Designing a Minibinder for NusB

An aspartate sits beside a greasy patch of methionine, leucine and isoleucine on our target, the bacterial transcription antitermination protein NusB from Pseudomonadota. Every structure and outcome here comes from calculation, with nothing measured at the bench.

The target: MAKFVSEKIRKKSGARLAAVQAAYMAAFSGLSVDEVVEDFLKGEIGRYAIEEDGLSGEHLVELEEMDKPYFEKIVRGVHANKESLEKSLRLHLKDGSAYDHMNATMQALLLCAMYELAYTTDVDAKIIIQEYVDLAYAFFMKNEPKMINALLDQIAKDVRI

The starting binder, 81 residues long: MLTVEEVRELLENPTPENVERIARKHTSGDPAAIRRLARRLRLLFRRLGDPPSLSAEKIARYFSGSPDLEAGILAFVFVRR

Each variant makes substitutions in the template, the best binder so far.

What happens with Arg47Phe + Val79Phe, when Arg47 hydrogen-bonds to target Tyr48 and Val79 only grazes target Ile50 and Ala138? The variant is predicted to bind far worse. Phe47 still lies against target Tyr48 and Leu60, and Phe79 meets Ile50, but the lost hydrogen bond may outweigh that packing.

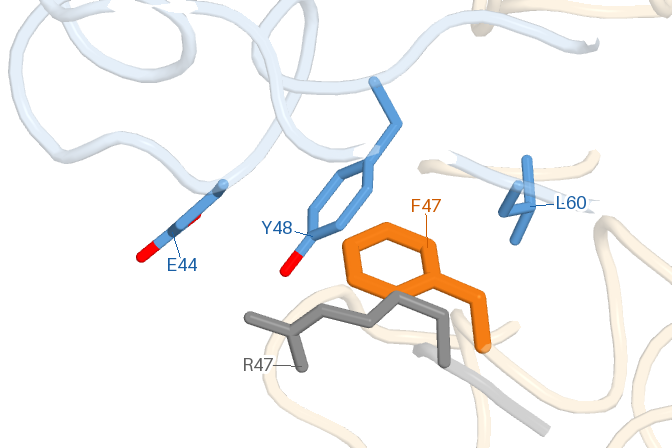
Arg47Phe, with the old side chain gray, the new one orange, and target Glu44, Tyr48 and Leu60 blue. Here and below, any dashes link polar atoms that lie close in one sampled model; the description keeps to bonds found in a majority of the models.

Binder Tyr62 covers the greasy patch and hydrogen-bonds to target Asp39, while binder Arg80 forms a salt bridge with target Glu51. How does Tyr62Trp + Arg80Tyr fare? The calculation strongly disfavors it. Both new rings find packing, but those two polar interactions disappear, which is the likely cost.

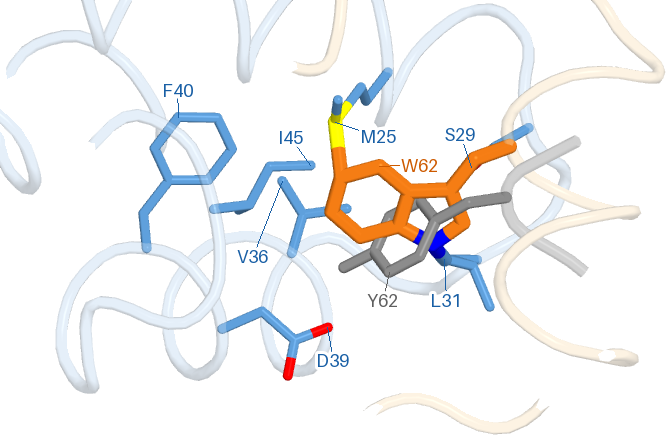
Tyr62Trp among target Met25, Leu31, Asp39 and Ile45.

What about Tyr62Asp + Ala75Val, which changes that same tyrosine and an alanine resting on target Met25? It is predicted to be severely deleterious. No reliable binding arrangement emerges, so we can only suspect repulsion from target Asp39, loss of the ring, or crowding by valine.

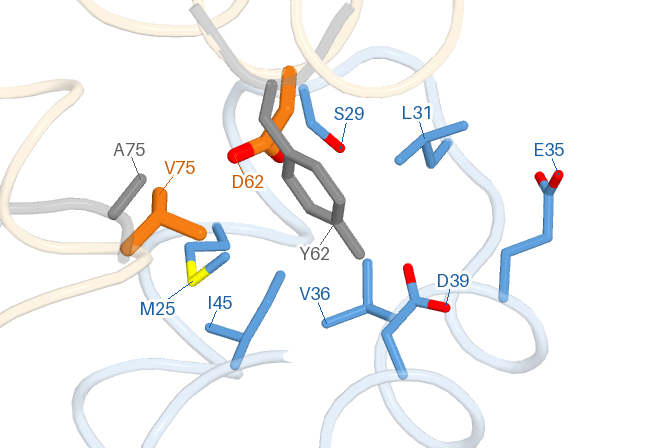
Tyr62Asp + Ala75Val, drawn in the template's pose near target Met25, Leu31 and Asp39.

Binder Leu54 leans on target Glu44 and Ile45, and binder Arg81 brushes target Ala138 and Met141. What would you expect from Leu54Lys + Arg81Tyr? It is predicted to bind worse. Lys54 makes salt bridges to target Asp39 and Glu44, and Tyr81 meets Met141, yet the contact with Ile45 goes. Exposed charge pairs may repay little of that hydrophobic loss.

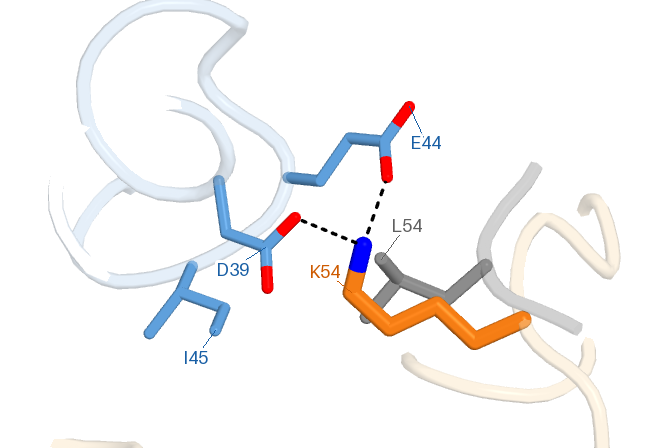
Leu54Lys beside target Asp39, Glu44 and Ile45.

Where does Arg61Phe + Val77Phe lead, given that Arg61 hydrogen-bonds to the backbone of target Gly30 and Val77 touches target Tyr48 and Ile50? Predicted binding is much worse. Phe77 also reaches target Leu60, but Phe61 merely skims target Ser29, so losing the arginine's hold probably matters.

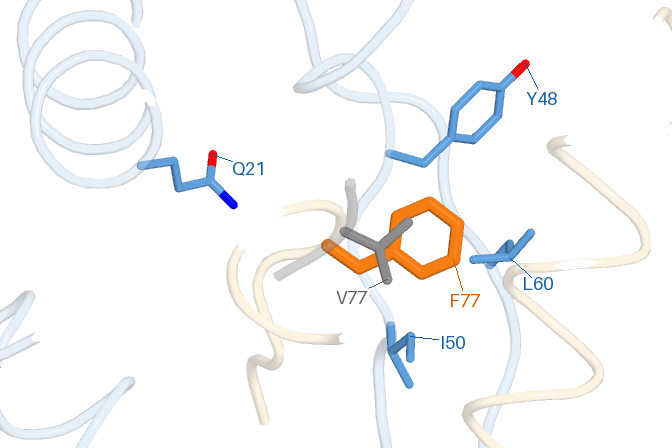
Val77Phe near target Tyr48, Ile50 and Leu60.

Binder Lys58 pairs its charge with target Asp39 and, like binder Arg61, rests on target Leu31. How is Lys58Tyr + Arg61Met received? It is heavily disfavored by the calculation. Both replacements keep the Leu31 contact, and Tyr58 hydrogen-bonds to Asp39. The salt bridge and the bond to target Gly30 are gone, suggesting that packing alone is insufficient here.

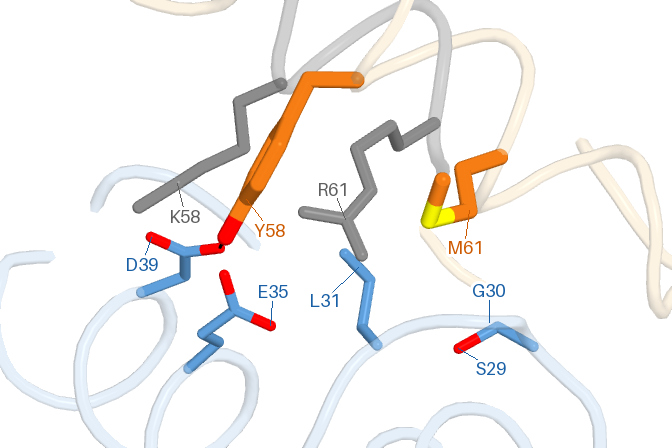
Lys58Tyr + Arg61Met with target Gly30, Leu31, Glu35 and Asp39.

What of Arg47Lys + Gly65Arg, replacing the arginine bonded to target Tyr48 and a loop glycine that hardly reaches target Phe28 and Ser29? This pair is predicted to be beneficial, and both substitutions enter the template. Lys47 preserves the hydrogen bond and packing. Arg65 settles against Phe28 and Ser29, bonding backbone to backbone with Phe28. Nearby, binder Arg61 and Ser64 gain bonds to target Gly30, and Arg61 forms a salt bridge with target Glu35. This wider network plausibly explains the gain, though neither substitution is tested alone.

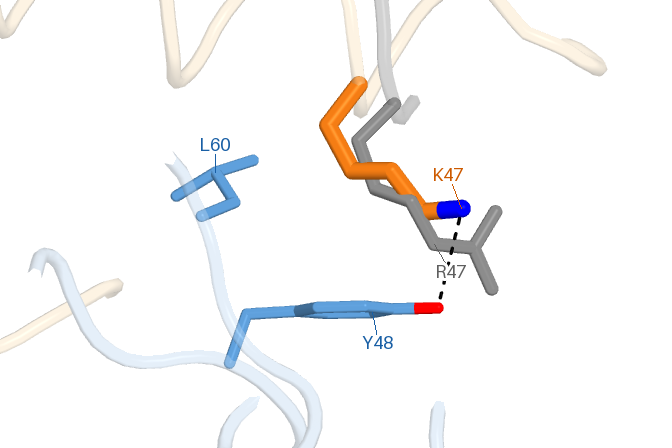
Arg47Lys against target Tyr48 and Leu60.

Binder Leu43 contacts target Ile50, Glu58, His59 and Leu60, and binder Leu54 still touches target Glu44 and Ile45. What does Leu43His + Leu54Arg do? It is predicted to bind far worse, and its placement is too uncertain to read contacts from. Polar side chains may be poor substitutes against these partly hydrophobic surfaces.

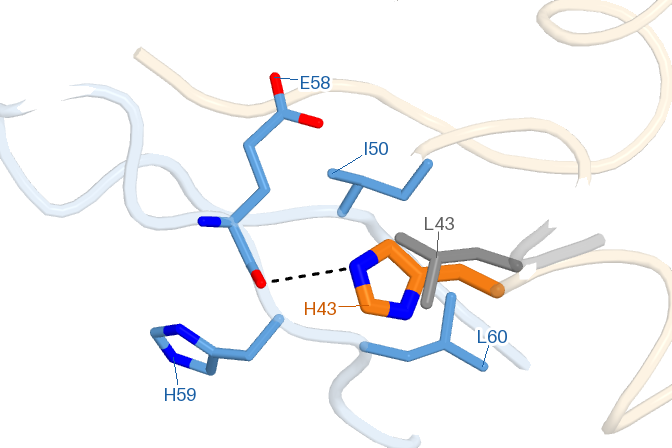
Leu43His with target Ile50, Glu58, His59 and Leu60.

How about Leu43Glu + Phe78Tyr, altering that same Leu43 and a ring nestled among target Leu17, Ala49, Leu63 and Phe139? The calculation disfavors it by a wide margin. Tyr78 keeps those neighbors and adds target Ala138, while Glu43 retains only target Leu60. An acid near target Glu58 may be repelled, and a hydroxyl may be costly to bury.

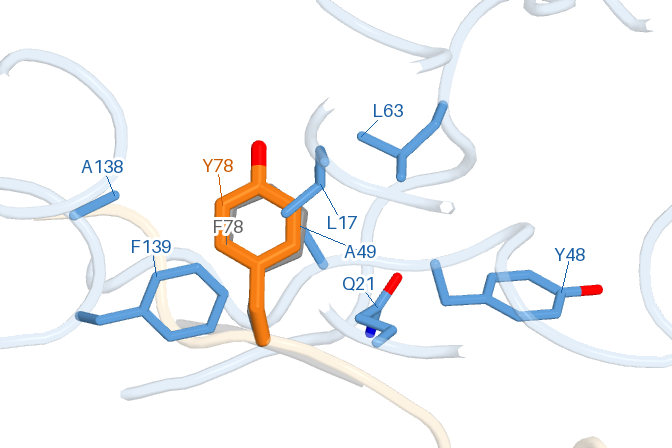
Phe78Tyr among target Leu17, Ala49, Leu63, Ala138 and Phe139.

Binder Ala71 and Ala75 both touch target Tyr24, and the latter also touches target Met25. What follows from Ala71Trp + Ala75Leu? The predicted effect is strongly deleterious. Trp71 reaches target Asn103, Thr105, Phe139 and Phe140, while Leu75 leaves Met25 and gains a backbone bond to target Gln21. Several bonds to target Gly30 and Glu35 vanish, as though the added bulk shifts the binder.

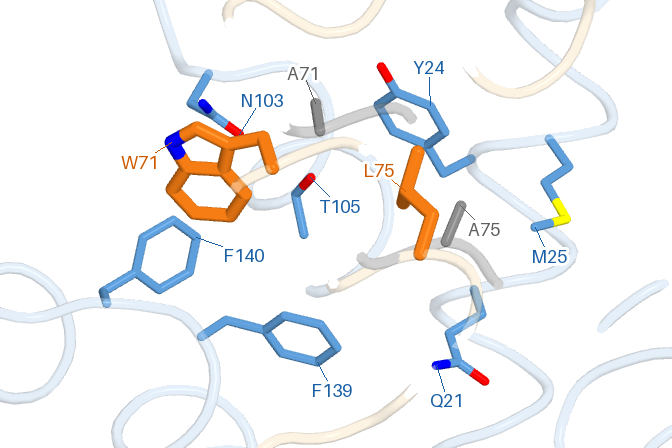
Ala71Trp + Ala75Leu near target Tyr24, Met25, Thr105 and Phe139.

And Leu43Val + Ala71Gly, at the leucine spanning target Ile50 and Leu60 and the alanine on target Tyr24? The variant is predicted to bind better and becomes the template. Val43 holds on to Ile50 and Leu60, while Gly71 scarcely meets the target. Binder Arg40 moves its salt bridge from target Glu58 to Glu52, and binder Arg39 takes up Glu58. Smaller residues may let the surfaces settle together, but their separate contributions are unknown.

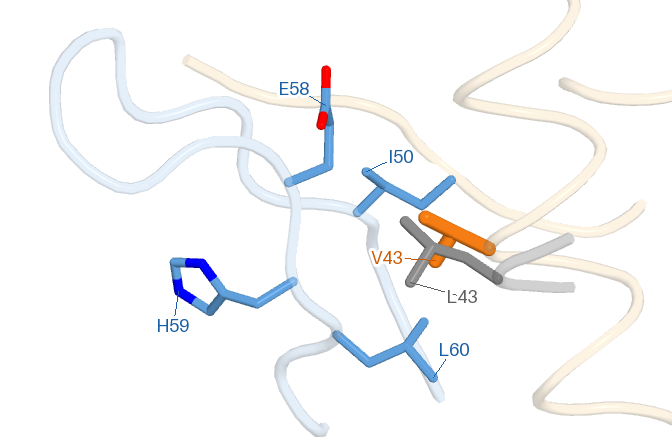
Leu43Val beside target Ile50, Glu58, His59 and Leu60.

With Arg40 now paired to target Glu52 and Ala75 against target Tyr24 and Met25, how does Arg40Lys + Ala75Gln compare? Binding is predicted to be much worse. Lys40 keeps the salt bridge and Gln75 adds a hydrogen bond to target Ser29, but binder Arg61 and Ser64 lose their bonds to target Gly30. The longer glutamine may disturb that loop's fit.

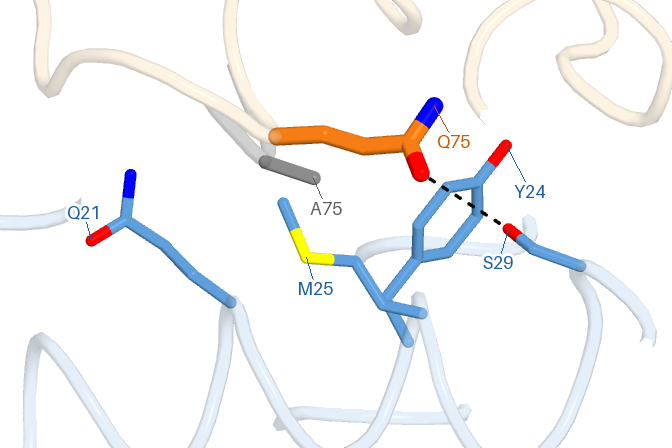
Ala75Gln with target Gln21, Tyr24, Met25 and Ser29.

What comes of Leu54Asn + Arg61Glu, where the leucine contacts target Glu44 and Ile45 and the arginine engages target Gly30, Leu31 and Glu35? The calculation strongly disfavors it and finds no dependable placement. Reversing the charge near Glu35 could bring repulsion, and asparagine offers Ile45 little hydrophobic surface.

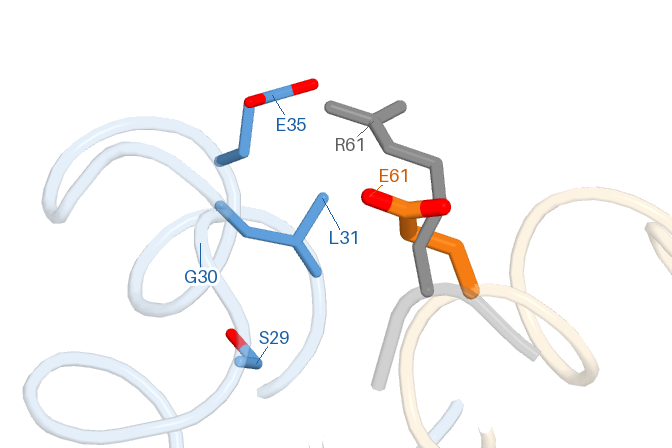
Arg61Glu near target Ser29, Gly30, Leu31 and Glu35.

Binder Gly71 makes only glancing contact with target Tyr24 and Thr105, as does binder Arg81 with target Glu52 and Met141. What is your guess for Gly71Val + Arg81Lys? It is predicted to be highly deleterious. Lys81 remains peripheral, while Val71 gains packing and a backbone bond with Tyr24. Two bonds to target Gly30 are lost, again suggesting that bulk at binder position 71 unsettles the fit.

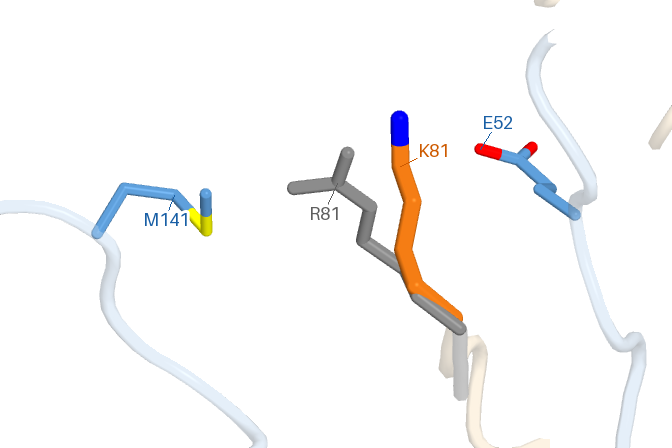
Arg81Lys near target Glu52 and Met141.

How does Arg39Phe + Arg80Gly turn out, when Arg39 pairs with target Glu58 and the backbone of Arg80 bonds to target Ile50 and Glu52? It is predicted to bind far worse. Phe39 touches Glu58 without a salt bridge, and Gly80 loses the backbone bonds, perhaps because flexible glycine lets the strand fray.

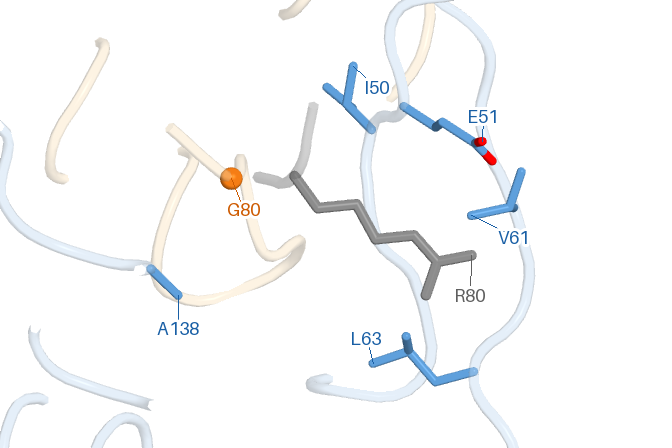
Arg80Gly with target Ile50, Glu51 and Ala138.

The best design therefore carries Leu43Val + Arg47Lys + Gly65Arg + Ala71Gly and is predicted to bind far better than the start, with a confidently modelled interface.

Its sequence: MLTVEEVRELLENPTPENVERIARKHTSGDPAAIRRLARRLRVLFRKLGDPPSLSAEKIARYFSRSPDLEGGILAFVFVRR

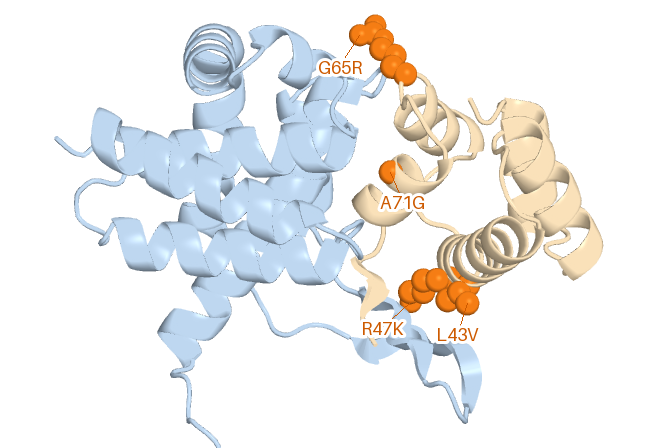
The final complex, with the target pale blue, the binder pale orange, and side chains that differ from the start as orange spheres.

So what does NusB want? Because substitutions come in pairs, each preference is an inference. The predictions favor a binder with Tyr62 covering target Met25, Leu31 and Ile45 while bonding to Asp39, flanked by the binder's hydrophobic Leu54 and positive Lys58. They favor binder Arg61, Ser64 and Arg65 bonding to the target backbone at Phe28 and Gly30, and a binder strand, with Phe78 and Arg80, paired along target Ile50 to Glu52. Binder position 43 suits a compact hydrophobic residue, 47 a hydrogen-bond donor for target Tyr48, and 39 and 40 positive charges facing the target's glutamates.

The predictions disfavor bulk at binder positions 71 and 75, polar residues at 43 and 54, and trading established hydrogen bonds or salt bridges for extra aromatic packing.